# Tuning a minibinder against a DUF4488 protein

The target was a DUF4488 domain-containing protein from the bacterial family Chitinophagaceae. Its binding site combined strands, loops and a short helical stretch, with several tyrosines among charged and nonpolar side chains.

Target sequence: MKSLITITIFCLFATIATAQKLTPNNLKVLEGAWVGTLTYLDYVSGKPFTMPANTTYQQSANNPNIYLRSIGYSTEPHANQKDSMIISCDGTMLDDYKIISKKQLANGILEIVSEKKGIDGNDNKPALMRRIFTITNNTFTNKKEVLFDGSDKWLLRHTYSFTKQ

Starting binder: SDEVMREYFRLVDELVEAYNEYDENDEEAKEILYEKLKEMKKLVKENVLPVEDALPLRQKLKQIKEKASESEKIVKVVDEALSYL

A model of the two together, with the target as the first chain:
Amino acid sequence: MKSLITITIFCLFATIATAQKLTPNNLKVLEGAWVGTLTYLDYVSGKPFTMPANTTYQQSANNPNIYLRSIGYSTEPHANQKDSMIISCDGTMLDDYKIISKKQLANGILEIVSEKKGIDGNDNKPALMRRIFTITNNTFTNKKEVLFDGSDKWLLRHTYSFTKQ
Amino acid sequence: SDEVMREYFRLVDELVEAYNEYDENDEEAKEILYEKLKEMKKLVKENVLPVEDALPLRQKLKQIKEKASESEKIVKVVDEALSYL
């Protein structure tokens, strides 16, 4: 009880949001069960490889900034996992990615772009990594792209594509 | 960590090259693939990869196992690496 009150008060102090911040309510559309696919490039052929995926989201009863997540892969069940997706108290981060934009588009479409610096690909090749969430009432995609230092072209690494069950 | 992921991507590139050059009648090609698989096995035994990297690696290891199915030692090292993923 005291911890819930403390967390709530702390989060309220974090807010004079402009368009570059998430609130917990922004992600409630994700709640429920989703079925779809993961697509990534095969290392040898460079061509897309697609496999089944499913996911669930549920906002934590104890902390509205936390969404409990499960991800399953029917053809690779060893990779099934449960984790959390976490909005920072000030709304500027989703997990360890910084929110770059949040756009409420027509027809209830929500687009969230977030970024993180990291390493991807060849040794010593720093990159800017971004995630692009596109969420409607019945579809959800999550793309990961990378932009290597010195490049002006984003490379698509993988796409999750889901439909609401 | 960043260091683990840099080593992982280097080993992936080397495994892809060794896979492409694999010939069951070329003992040097077999040994190169086997040595790279041992390096990858060590990496995945000692570290936990993010799922988004582990899934493509599992797929590649399965492809290697099929291409080199006549080599008992390559099949064994692939199965061991898969057991850590």

The binder, 85 residues long, met this site mainly through its first and third helices. Each trial edited the best design so far, called the reference, and was compared with it. All structures and binding effects here, however plausible, were computed and not measured.

## Trial 1: Phe9Leu/Leu55Trp

Adding Phe9Leu/Leu55Trp to the binder was predicted to weaken binding. In the reference, Phe9 on helix 1 lay against the target's Asp120 and Gly121, while Leu55 on helix 3 nestled among its Met51, Tyr73, Glu76 and Ala79. The variant could not be placed reliably on the target. Leucine may have covered the loop less well than a flat ring, or tryptophan may have crowded its site. The edits were dropped.

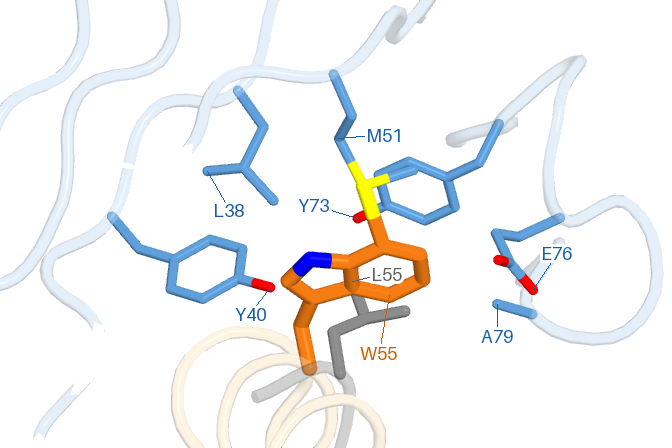
Leu55Trp near the target's Tyr40, Met51, Tyr73, Glu76 and Ala79, with the old side chain in gray, the new one in orange and target residues in blue. Throughout, dashed lines are the polar contacts of just the one model drawn; the text follows the consensus of the predictions, so the two can differ.

## Trial 2: Val51Trp/Leu55Val

With Val51Trp/Leu55Val, predicted binding suffered. The binder's Val51 had rested against the target's Tyr73, one helical turn from Leu55. The variant's position on the target was uncertain, so its contacts were unknown. Putting bulk at one position and trimming the next may have spoiled the fit around that tyrosine, and neither edit was kept.

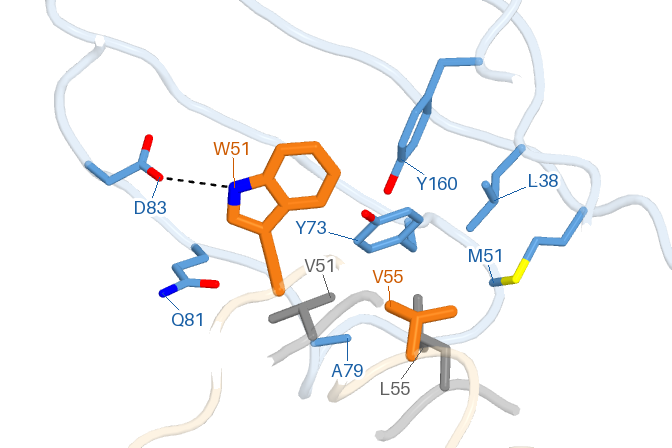
Val51Trp and Leu55Val near the target's Met51, Tyr73, Ala79 and Gln81.

## Trial 3: Glu7Lys

The computed outcome of Glu7Lys was a complex of about the same stability. Neither side chain at this helix 1 position made lasting contact with the target, which probably explained why reversing the charge mattered so little. The reference kept Glu7.

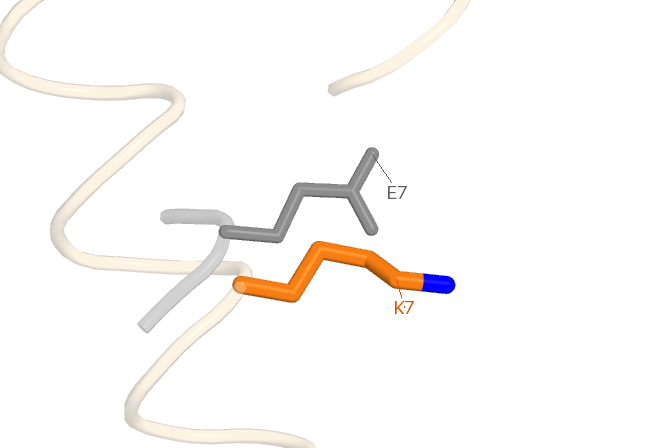
Glu7Lys, with no target residue near enough to be drawn.

## Trial 4: Pro56Ala

Judged against the reference, Pro56Ala conferred improved binding in the model. Proline on helix 3 had touched the target's Tyr40 and Tyr43, whereas alanine touched only Tyr40. One turn away, the binder's Glu52 gave up a salt bridge with the target's Lys144, gained contact with Leu38 and Tyr160, and hydrogen-bonded to the latter.

Proline lacks the backbone NH that helices use for hydrogen bonding, so alanine may have let helix 3 settle more comfortably. This design became the reference.

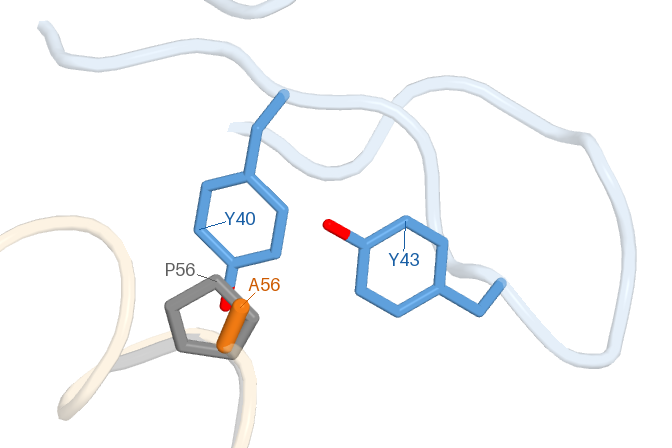
Pro56Ala beside the target's Tyr40 and Tyr43.

## Trial 5: Val75Lys

The sequence containing Val75Lys was predicted to bind more loosely. Val75, on the binder's fourth helix, had no persistent target contact, and the variant yielded no dependable bound structure. Contacts did not explain the result, though a charged side chain might have disturbed the binder's own packing. Valine stayed.

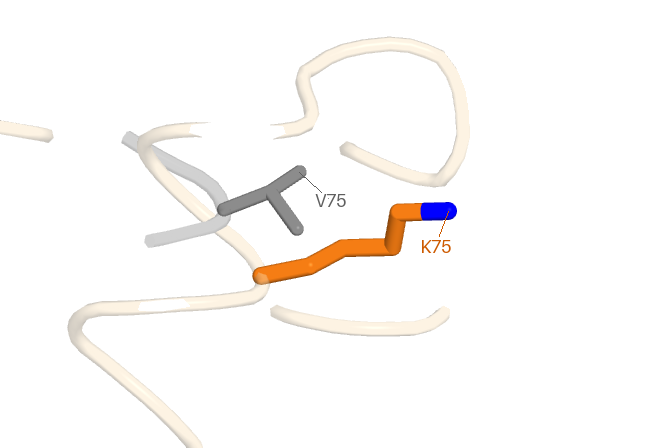
Val75Lys, with no target residue within drawing range.

## Trial 6: Leu85Phe

Adding Leu85Phe was expected to make binding weaker. Leu85, the binder's last residue, only grazed the target's His78, and the phenylalanine variant could not be positioned with confidence. So faint a contact offered little explanation for the decline. The edit was discarded.

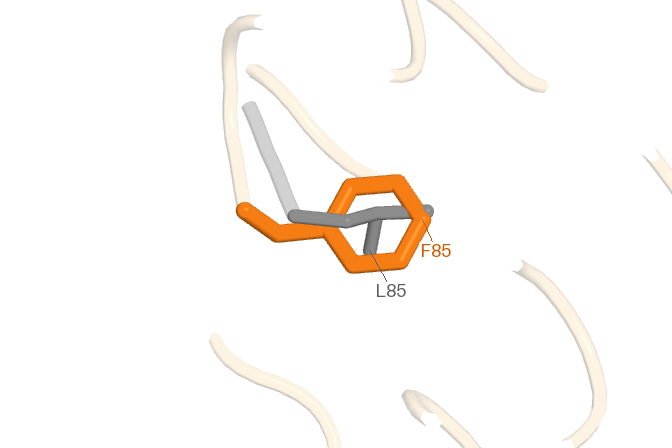
Leu85Phe, overlaid on the reference's pose, with no target residue close enough to show.

## Trial 7: Phe9Val/Arg10Tyr

As for Phe9Val/Arg10Tyr, predicted binding suffered badly. On helix 1, Phe9 had covered the target's Asp120 and Gly121, and Arg10 had brushed Asn122. No reliable binding arrangement emerged for the variant, and it was dropped.

Glycine leaves backbone exposed for a ring to lie against, a role that short, branched valine would fill poorly. That reading also fitted the Phe9Leu variant, but both included a second edit, so the ring's importance remained an inference.

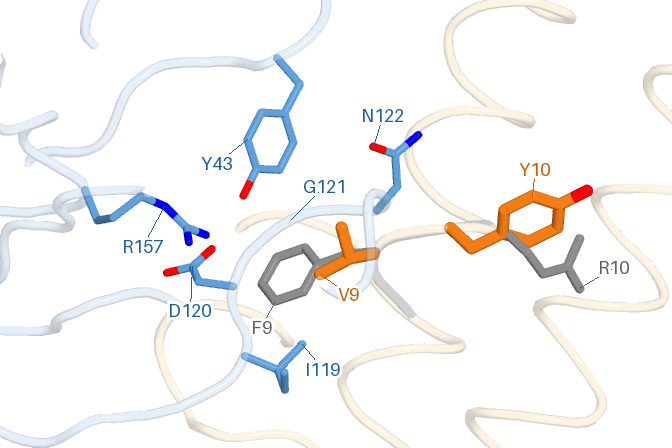
Phe9Val and Arg10Tyr, overlaid on the reference's pose, near the target's Asp120, Gly121, Asn122 and Arg157.

## Trial 8: Asp13His/Glu52Thr

The modelled outcome of Asp13His/Glu52Thr was a less stable complex. On helix 1, His13 still touched the target's Asn122 but lacked aspartate's hydrogen bond to it. On helix 3, Thr52 retained contact with the target's Leu38, His158 and Tyr160 but lost glutamate's hydrogen bond to Tyr160.

Elsewhere, the binder's Arg6 gained a backbone hydrogen bond with Asn124, while its Arg58 and Gln63 lost theirs to His78 and Asp42. Carboxylates are good hydrogen-bond acceptors, and removing either could have caused the decline. Both were retained.

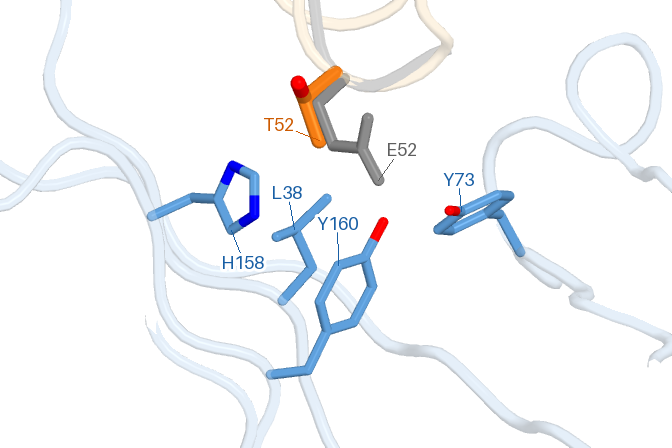
Glu52Thr among the target's Leu38, Tyr73, His158 and Tyr160.

## Trial 9: Arg58Met

Compared with the reference, Arg58Met conferred diminished predicted binding. From helix 3, arginine had formed a salt bridge with the target's Glu76 and had both touched and hydrogen-bonded to His78. The variant had no trustworthy placement. Methionine is long but neither carries a charge nor donates side-chain hydrogen bonds, so this lone edit suggested that arginine's polar tip mattered. Arg58 stayed.

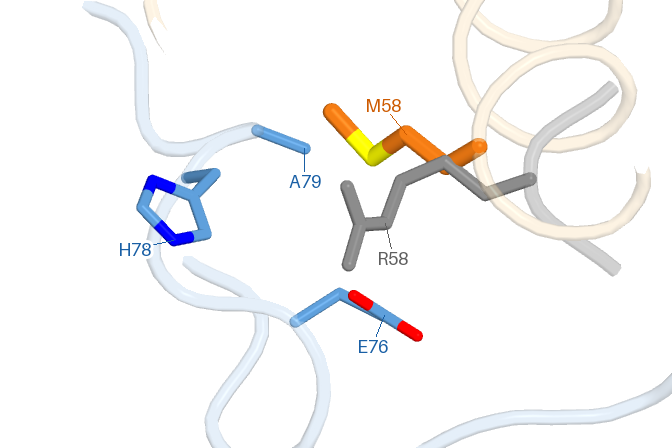
Arg58Met near the target's Glu76, His78 and Ala79.

## Trial 10: Lys60Gln

The sequence containing Lys60Gln bound far more tightly in the prediction. Lysine on helix 3 had lain against the target's Tyr43 and Val44, while glutamine touched only Tyr43. On helix 1, Asp2 gained contact with the target's Gly118 and a hydrogen bond to the backbone of Ile119, and Phe9 lost touch with Gly121.

These shifts did not clearly account for so large a gain. Possibly a neutral side chain was easier to bury against the tyrosine than a charged one. The variant became the reference.

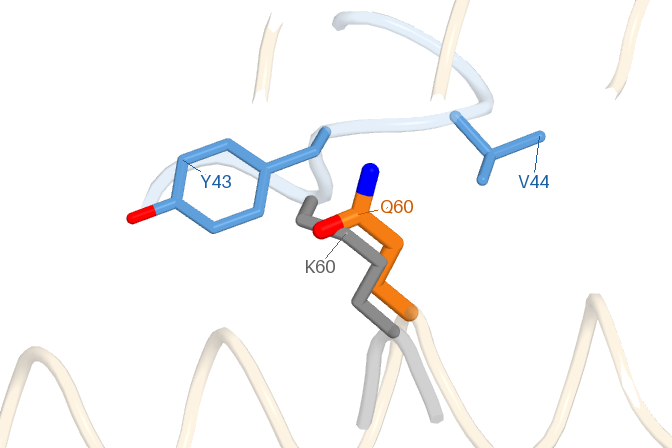
Lys60Gln beside the target's Tyr43 and Val44.

## Trial 11: Gln59His/Gln60Leu

Adding Gln59His/Gln60Leu was predicted to tighten binding. Gln59 had touched only the target's Phe49, whereas histidine also reached Tyr40 and Asp42 and hydrogen-bonded to the aspartate. Leu60 kept the contact with Tyr43. On helix 1, Arg6 and Asp13 gained hydrogen bonds to the target's Asn124 and Asn122, and Phe9 returned to Gly121. Asp2's recent gains disappeared, as did a salt bridge from the binder's Asp53 to the target's Arg157.

Histidine's polar ring seemed suited to a patch both aromatic and acidic, and leucine fitted the idea of a neutral partner for Tyr43. Their contributions could not be separated, and both were carried forward.

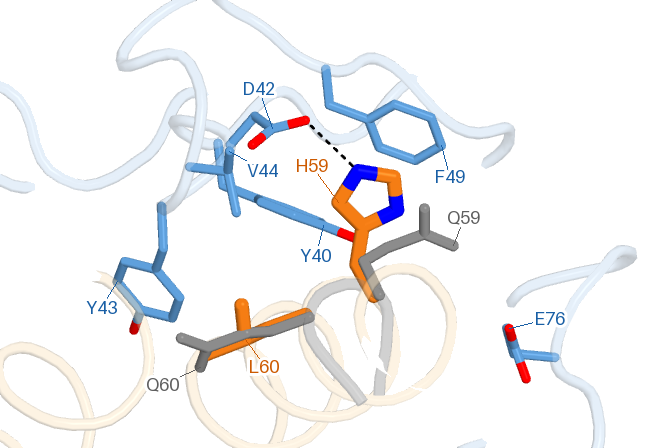
Gln59His and Gln60Leu near the target's Tyr40, Asp42, Tyr43 and Phe49.

## Trial 12: Tyr19Val

With Tyr19Val, computed binding was essentially unaffected. Tyrosine on helix 1 had reached the target's Val44, while the shorter valine made no consistent contact. That interaction apparently contributed little. The reference kept Tyr19.

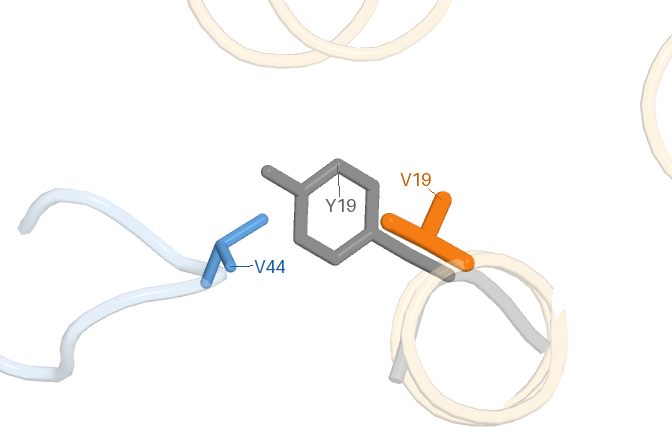
Tyr19Val near the target's Val44.

## Trial 13: Val12Ile

The predicted outcome of Val12Ile was a roughly unchanged complex. Both side chains leaned on the target's Tyr43 from helix 1. Isoleucine's extra carbon found no new partner, suggesting room for either small, branched residue. Val12 remained.

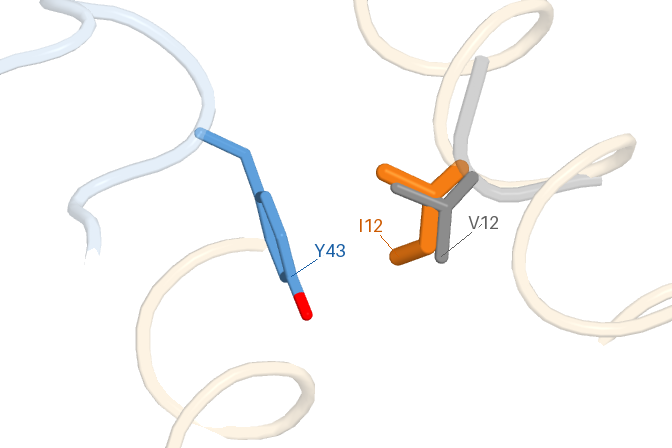
Val12Ile beside the target's Tyr43.

## Trial 14: Leu55Val/Leu85Ile

Against the reference, Leu55Val/Leu85Ile conferred diminished binding in the model. Val55 touched the target's Tyr40 and Met51 but lost leucine's contacts with Tyr73, Glu76 and Ala79, along with a backbone hydrogen bond to Tyr40. Ile85 gained a backbone hydrogen bond with His78. The binder's His59 also stopped packing against Tyr40 and Asp42, and Phe9 left Arg157.

Valine was probably too short to fill the site, although the paired edit left that unproven. Neither change was kept.

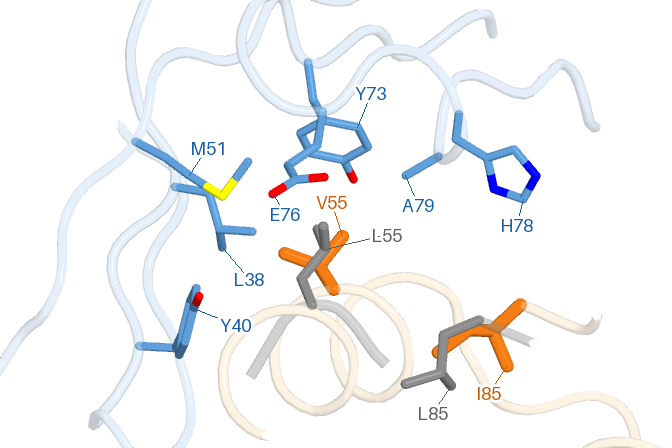
Leu55Val and Leu85Ile with the target's Tyr40, Met51, Tyr73, Glu76, His78 and Ala79.

## Trial 15: Val16Leu/Glu52Leu

The sequence containing Val16Leu/Glu52Leu was predicted to bind far more loosely. On helix 1, Leu16 added the target's Val44 to valine's contact with Tyr43. Leu52 touched Leu38, His158 and Tyr160, as glutamate had, but could not hydrogen-bond to Tyr160. The binder also lost hydrogen bonds from Asp13 to Asn122 and from the Leu55 backbone to Tyr40, and Phe9 parted from Arg157.

As with Thr52, packing survived while the Tyr160 hydrogen bond vanished, hinting that packing alone was insufficient there. Leu16 could also have nudged helix 1 out of place. Both edits were dropped.

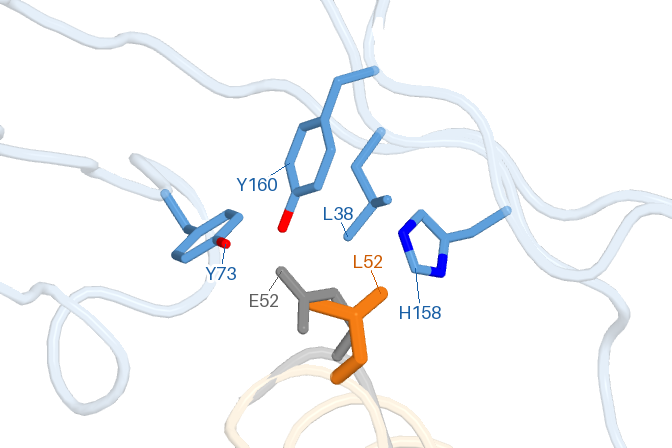
Glu52Leu among the target's Leu38, Tyr73, His158 and Tyr160.

## The final design

The best design came from trial 11 and differed from the start by Pro56Ala/Gln59His/Lys60Leu. It was predicted to bind far better than the starting binder, with a confidently modelled interface.

Final binder: SDEVMREYFRLVDELVEAYNEYDENDEEAKEILYEKLKEMKKLVKENVLPVEDALALRHLLKQIKEKASESEKIVKVVDEALSYL

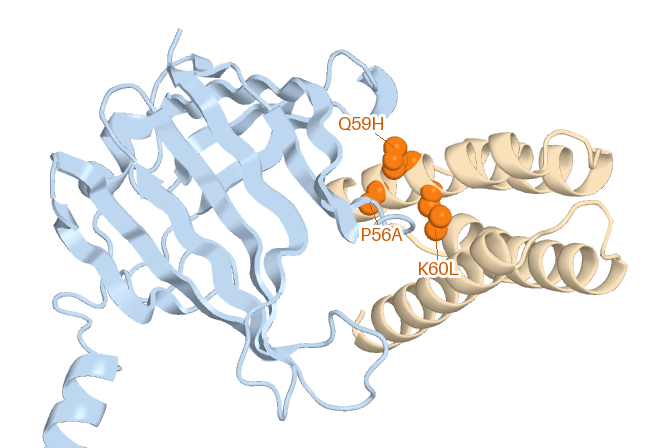
The whole final complex, with the target in pale blue, the binder in pale orange and side chains that differ from the start as orange spheres.

## What this target wants

The predictions favored a helix 3 that mixed snug packing with well-placed polar groups. Single edits supported alanine over proline at binder position 56, arginine at 58 facing the target's Glu76 and His78, and neutral glutamine over lysine at 60 beside Tyr43. Leucine at 60 improved the prediction further when paired with His59, which bridged the target's Tyr40, Asp42 and Phe49.

Paired edits pointed more tentatively to a medium-sized leucine at 55 and a glutamate at 52 able to hydrogen-bond to the target's Tyr160. On helix 1, they suggested a ring at 9 over the target's Asp120 and Gly121, and an aspartate at 13 for Asn122. Positions 7, 12 and 19 tolerated the substitutions tried.

The predictions argued against shrinking Phe9, resizing Leu55 or stripping the carboxylate from Glu52, and against Arg58Met. They also disfavored lysine at 75 and phenylalanine at 85, even though those positions had little or no contact with the target.